# Side-chain substitutions in a minibinder against a metallo-beta-lactamase domain

The starting design was an 84-residue minibinder of three helices and two strands, set against a metallo-beta-lactamase domain-containing protein from Pseudomonadota. All structures and binding outcomes described here were computed, and none was measured experimentally.

Target sequence: MLAYIPDDKIVYTGDILFNGGHPIVWAGPVDNWINACDLMLGWDVDVVVPGHGPITDKSGVRALKHYLEYVKAEARKRYDEGMTLEQAVDDISLKEFNSWTDAERIYVTVNNLYQEFSGDTSPPDSVKLFGLMARYEERQKMLHGGCGPNCGHSHH

Starting design: QIIILGPPSPAEEARLRRLEALFRALGARVVFVYPKTPGVELFIDALERELERRLEEIRRTGEPMTRAETLEAGERVKAIFASN

Predicted structure:
């Protein structure tokens, strides 16, 4: 949810913006999140108060929009190629978003995109997704032994 | 004003109307945009808590919320939200 205070040029974003961290899109069309970004970018706003991380401005909103568009495009490509959710998430390069915290959240966002692409309106299986995120974090630690989870590995 | 990008429940919509009334009592207009998120109830709770606290201050002083106070309120809401 966004709370926009026009007279003060301030927006509170809650969970929509995690400044410096990966967003987690549990449900609904990813386009609703992109549309929320476009609304904020069109408003007369100087200050953006995120749900997590430092207070920011429209540059933080543009980064979130870019992330969502990037992940949607990369997930769409892999869905059309017949990749499973796990194969897709393992193959998507995090690029500049490697510097953001909580990269395992991409599992939730890509699962939601896969459901959207297939027309599946069922609730997300949160137990399964938390398990997949934990395995992703463990795999990242093993791949980056002594280097941290965001070392720049390129997936081919 | 409430702009909805996904359907809130009737209970959620009633809470958003209450939040709008709290902002208005503090001298602020607010626009809500509501994409579905699991954390939205915590965010609404944090907003209600902070706005009610400030409304009690205004009842004592008679001074409406300034831009600096809106920013401070946002920082306190963020701190409540981030603790969960």
């Amino acid at each position: 949810m966004l709370a926009y205070i026009p007279d003060d040029k301030i927006v509170y974003t809650g969970d929509i913006l995690f400044n410096g961290g990966h967003p987690i899109v549990w449900a609904g069309p990813v386009d609703n999140w992109i549309n929320a970004c476009d609304l904020m970018l069109g408003w007369d706003v100087d200050v953006v108060v995120p749900g997590h991380g430092p207070i920011t401005d429209k540059s933080g909103v543009r980064a979130l929009k870019h992330y969502l568009e990037y992940v949607k495009a990369e997930a769409r490509k892999r869905y059309d190629e017949g990749m499973t959710l796990e194969q897709a998430v393992d193959d998507i390069s995090l690029k500049e978003f490697n510097s953001w915290t909580d990269a395992e959240r991409i599992y939730v966002t890509v699962n939601n995109l896969y459901q959207e692409f297939s027309g599946d309106t069922s609730p997300p299986d949160s137990v399964k997704l938390f398990g997949l995120m934990a395995r992703y974090e463990e795999r990242q630690k093993m791949l980056h032994g002594g280097c941290g989870p965001n070392c720049g590995h390129s997936h081919h | 004003q409430i702009i909805i990008l996904g359907p809130p429940s009737p209970a959620e919509e009633a809470r958003l109307r209450r939040l709008e009334a709290l902002f208005r009592a503090l001298g602020a207009r607010v626009v809500f945009v509501y994409p579905k998120t699991p954390g939205v109830e915590l965010f609404i709770d944090a907003l209600e808590r902070e706005l009610e606290r400030r409304l009690e201050e205004i009842r004592r002083t008679g001074e409406p919320m300034t831009r600096a106070e809106t920013l401070e309120a946002g920082e306190r809401v963020k701190a409540i939200f981030a603790s969960n």

The binder's second strand lay along the target's first few residues. From helix 2, F43 rested against target M1, Y12, T13 and G14. Helix 3 ran from target I10 and V47 to the loop around G51, where binder K78 hydrogen-bonded to the backbone of target G53. Each candidate altered the binder and was compared with the working design, the best found up to that point.

## 1. F43L and T70Y

Predicted affinity decreased sharply, and neither substitution was kept. In helix 2, leucine retained target M1 but lost Y12, T13 and G14. In helix 3, tyrosine exchanged target I10 for I5 and D8 and gained a backbone hydrogen bond with Y12. Losing the broad phenylalanine ring was the likelier cause, although the pair was not separated.

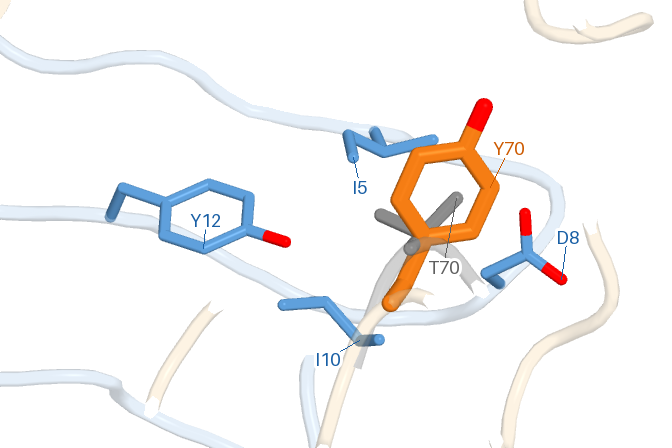
T70Y with target I5, D8, I10 and Y12, showing the old side chain in gray, the new in orange and target residues in blue. These views use one predicted model apiece and draw its polar contacts as dashes; the discussion ignores those that don't recur across predictions.

## 2. L5E and A82S

This pair left predicted affinity about level and was set aside. Loop residue L5 had touched target N32, N35 and A36, with a backbone hydrogen bond to N32, whereas glutamate made no lasting contact. Serine in helix 3 only grazed target G51 and H52. The leucine's contacts therefore seemed dispensable.

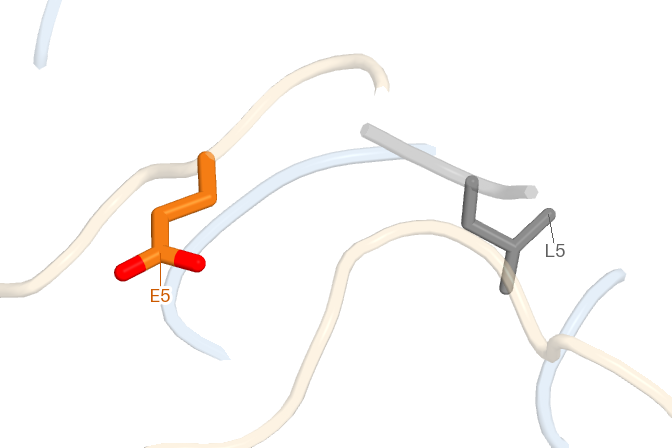
L5E, with the old binder overlaid on the new pose and no target residue near enough to draw.

## 3. V31E and D45E

The candidate was rejected because predicted affinity decreased. In strand 2, E31 preserved valine's contact with target W43 and added a backbone hydrogen bond with target L2. Position 45, in helix 2, stayed off the interface. The contacts did not explain the decline, though a charge beside tryptophan may have been unfavorable.

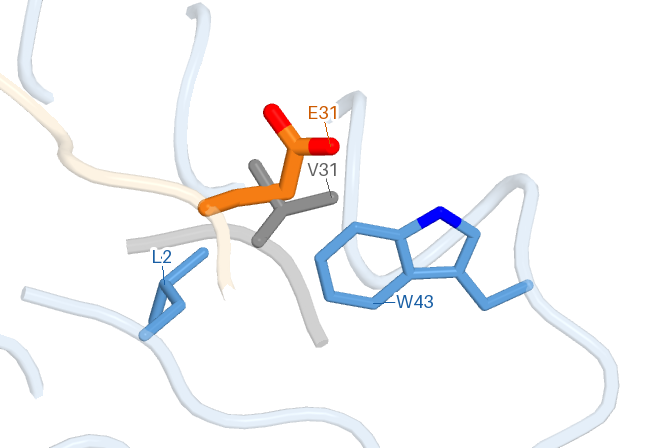
V31E near target L2 and W43, with the old binder overlaid on the new pose.

## 4. F23I and R67A

Predicted affinity hardly moved, so the starting design stayed. Neither residue at position 23, in helix 1, engaged the target, and alanine in helix 3 removed only a glancing contact with target D46 and V47.

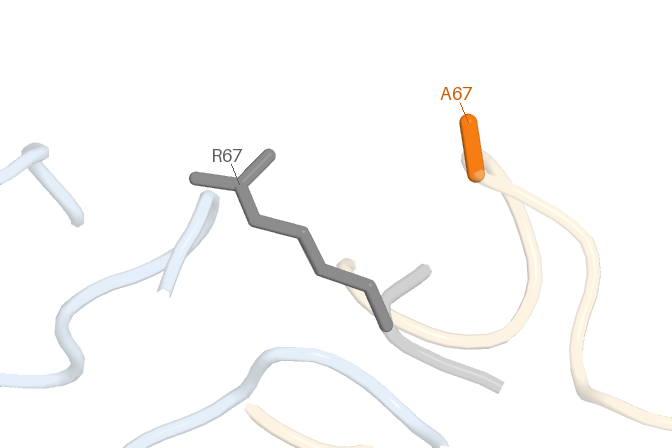
R67A, with the old binder overlaid on the new pose and no target residue within drawing range.

## 5. F32L and K78M

A large decrease in predicted affinity ruled out this pair. In strand 2, position 32 shifted from target M1 to A3. In helix 3, methionine kept target V49 but lost I55 and, lacking lysine's amino group, the hydrogen bond to G53. Binder L47 also left target Y12. Either substitution could have been responsible.

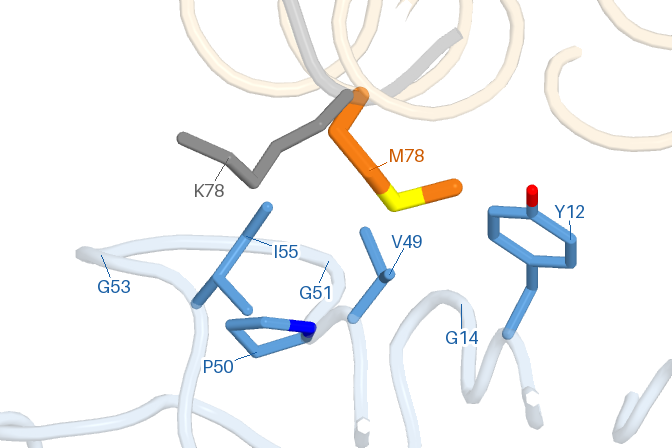
K78M with target Y12, G14, V49, P50, G51, G53 and I55.

## 6. I4A and T70W

Predicted affinity increased, and this candidate became the working design. Position 4, in strand 1, made no persistent target contact in either form. Tryptophan reached target I5 and formed a backbone hydrogen bond with Y12, while binder L71 took over target I10. The large ring plausibly filled space that threonine could not, although I4A may have contributed. Tyrosine had made similar contacts in candidate 1, which strengthened the suspicion against F43L.

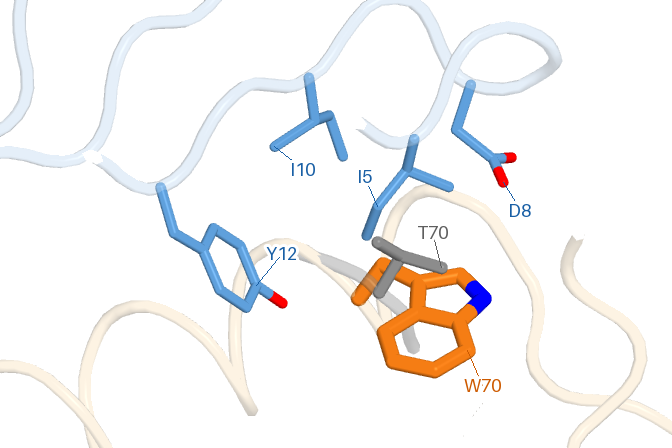
T70W with target I5, D8, I10 and Y12.

## 7. T37V

Predicted affinity was essentially unchanged, and threonine was retained. Both similarly shaped side chains leaned on target W33 from the loop after strand 2, suggesting that the hydroxyl mattered little at this stage.

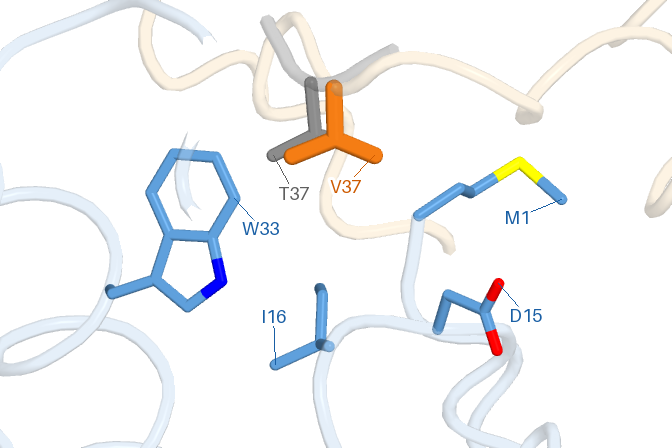
T37V with target M1, D15, I16 and W33.

## 8. V30A

The substitution had little effect on predicted affinity and was not adopted. In strand 2, valine had touched target A3, whereas alanine merely brushed Y4. The extra hydrophobic bulk apparently contributed little.

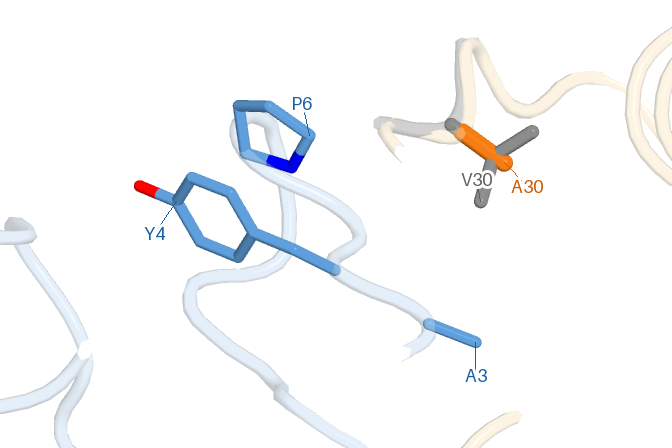
V30A with target A3, Y4 and P6.

## 9. F43G and K78H

Predicted affinity decreased steeply, and the pair was discarded. Glycine gave up the ring's packing against target M1, Y12, T13 and G14, leaving only faint contacts, and may also have destabilized helix 2. Histidine preserved the hydrogen bond to target G53 while moving from P50 and G51 toward P54. As in candidate 1, the missing ring was the probable, but not isolated, cause.

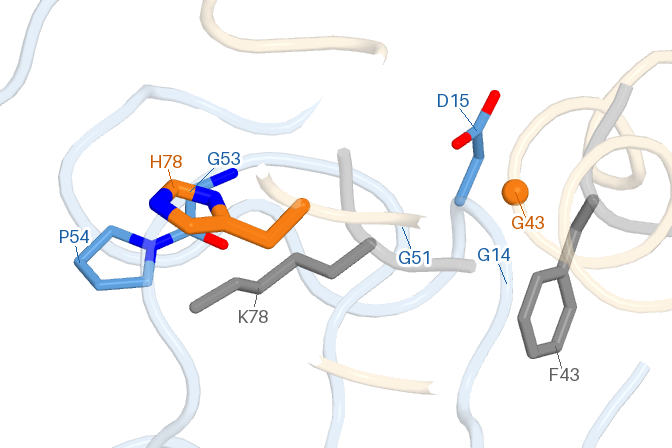
K78H and F43G near target G14, D15, G51, G53 and P54, with the old binder overlaid on the new pose.

## 10. G6D and A79E

With this pair predicted affinity increased, and both substitutions were carried forward. Loop residue G6 had not engaged the target, but aspartate hydrogen-bonded to target N32, whose amide suits a carboxylate partner. Binder G39 also gained a backbone hydrogen bond to target D15. Position 79, in helix 3, remained off the interface, making G6D the more evident explanation without excluding A79E.

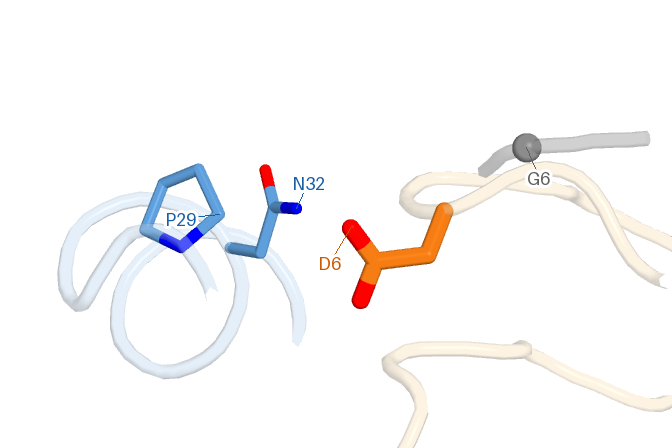
G6D with target P29 and N32.

## 11. F43Y and R67Y

No clear change in predicted affinity followed, and the working design stood. Y43 lost target Y12 but held M1, T13 and G14, hydrogen-bonding to the G14 backbone. R67 had by now formed a salt bridge with target D46 and a hydrogen bond to the D8 backbone; tyrosine replaced these with packing against D8 and I10. The result was consistent with position 43 needing an aromatic ring.

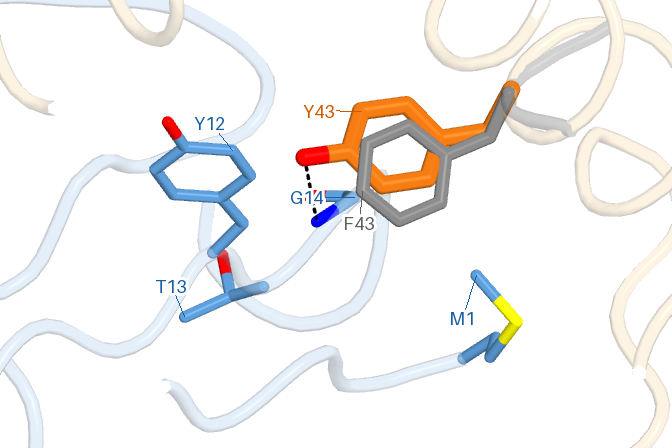
F43Y with target M1, Y12, T13 and G14.

## 12. R29P and L71D

Predicted affinity decreased markedly, so both were dropped. In the loop before strand 2, proline abolished a salt bridge with target D7 and weakened contact with P6. In helix 3, aspartate scarcely reached target I10 and lost V47, hydrophobic partners poorly suited to a charge. Binder R67 also lost its bridge to target D46. Both substitutions plausibly contributed.

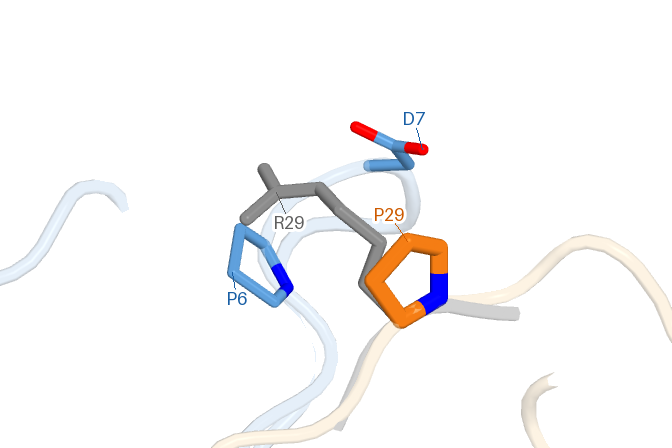
R29P with target P6 and D7.

## 13. P35I

Predicted affinity increased, and the substitution entered the working design. In the loop after strand 2, proline had touched only target I16, whereas isoleucine also reached N32 and W33. The gain belonged to this substitution alone and probably reflected fuller hydrophobic packing, even though binder T37 lost contact with W33.

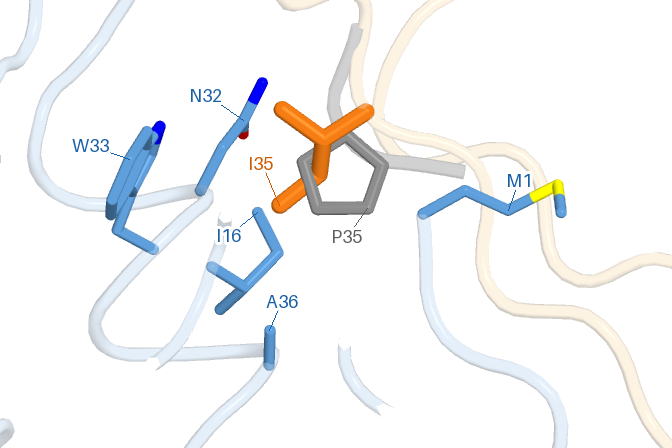
P35I with target M1, I16, N32, W33 and A36.

## 14. E75K and A82S

These helix 3 substitutions left predicted affinity much as it was and were not kept. Lysine lay against target I55 as glutamate had, suggesting that the contact depended on the aliphatic stem rather than the charge. Serine settled against target H52, and binder L71 lost target I10 and V47, with no evident net effect.

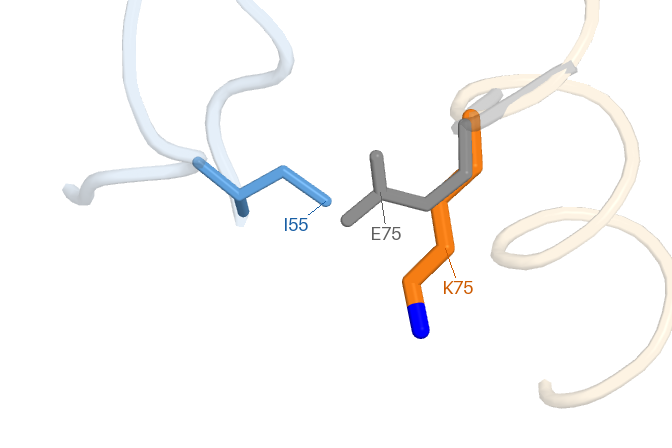
E75K with target I55.

## 15. V30N and V40I

Predicted affinity held steady, and the pair was passed over. Asparagine left target A3 and only skimmed Y4 and P6, again marking position 30 as tolerant. In helix 2, isoleucine met target M1 more fully than valine had, but binder Y34 and I44 lost that contact, perhaps offsetting any benefit.

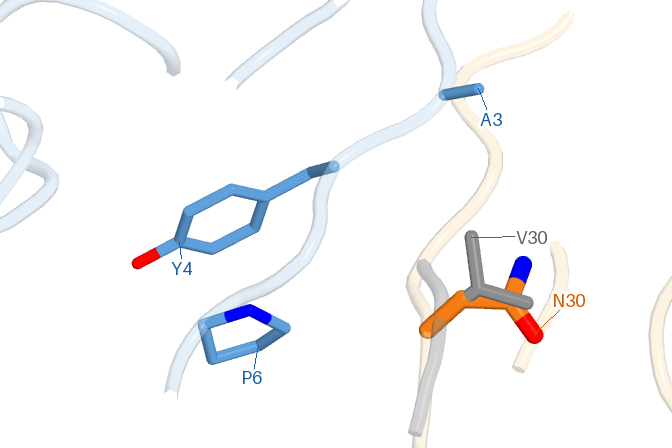
V30N with target A3, Y4 and P6.

## 16. E75R

Arginine made no appreciable difference to predicted affinity, and glutamate remained. It too rested against target I55, supporting the inference that this contact was indifferent to charge.

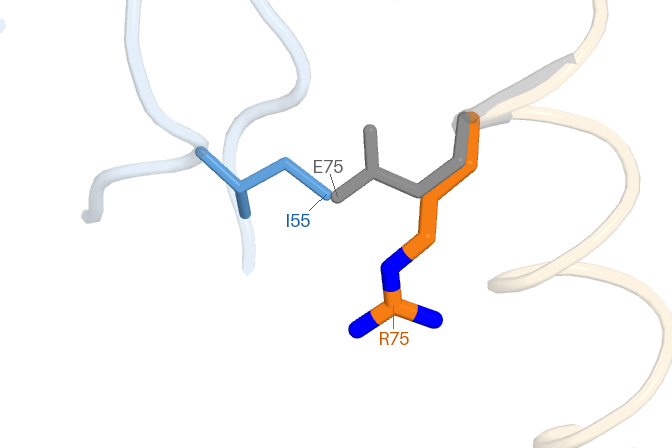
E75R with target I55.

## The final design and what the target favors

The best design was candidate 13, carrying I4A, G6D, P35I, T70W and A79E. Its predicted affinity was far higher than that of the start, and its interface was modelled with confidence.

Final design: QIIALDPPSPAEEARLRRLEALFRALGARVVFVYIKTPGVELFIDALERELERRLEEIRRTGEPMTRAEWLEAGERVKEIFASN

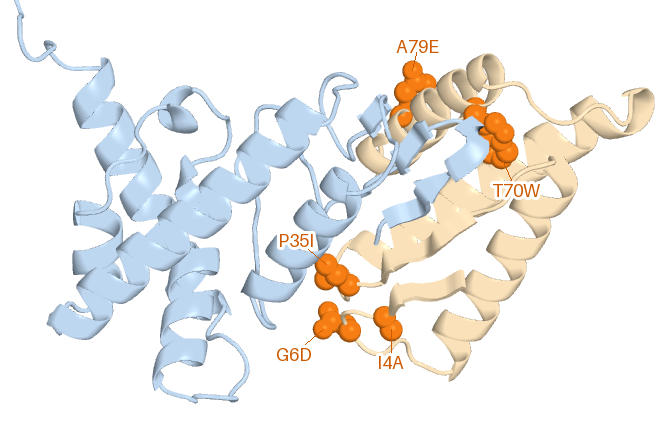
The whole final complex, with the target pale blue, the binder pale orange and side chains differing from the start as orange spheres.

The predictions favored a binder that paired its second strand with the backbone of target L2 and Y4 and placed an aromatic ring at position 43, over target M1 and the stretch from Y12 to G14. The best-isolated preference was for isoleucine at binder position 35, beside target I16 and W33. Paired substitutions further suggested tryptophan at 70 against target I5, aspartate at 6 facing target N32, a hydrophobic residue at 71, and a hydrogen-bond donor at 78 for target G53. Arginine at 29 complemented target D7, while binder positions 5, 30, 37, 67, 75 and 82 tolerated the changes tried.

The predictions argued against replacing the binder's ring at 43 with leucine or glycine. They also cautioned against acidic residues at 31 or 71, proline at 29, leucine at 32 and methionine at 78, although each of these changes was tested only alongside another.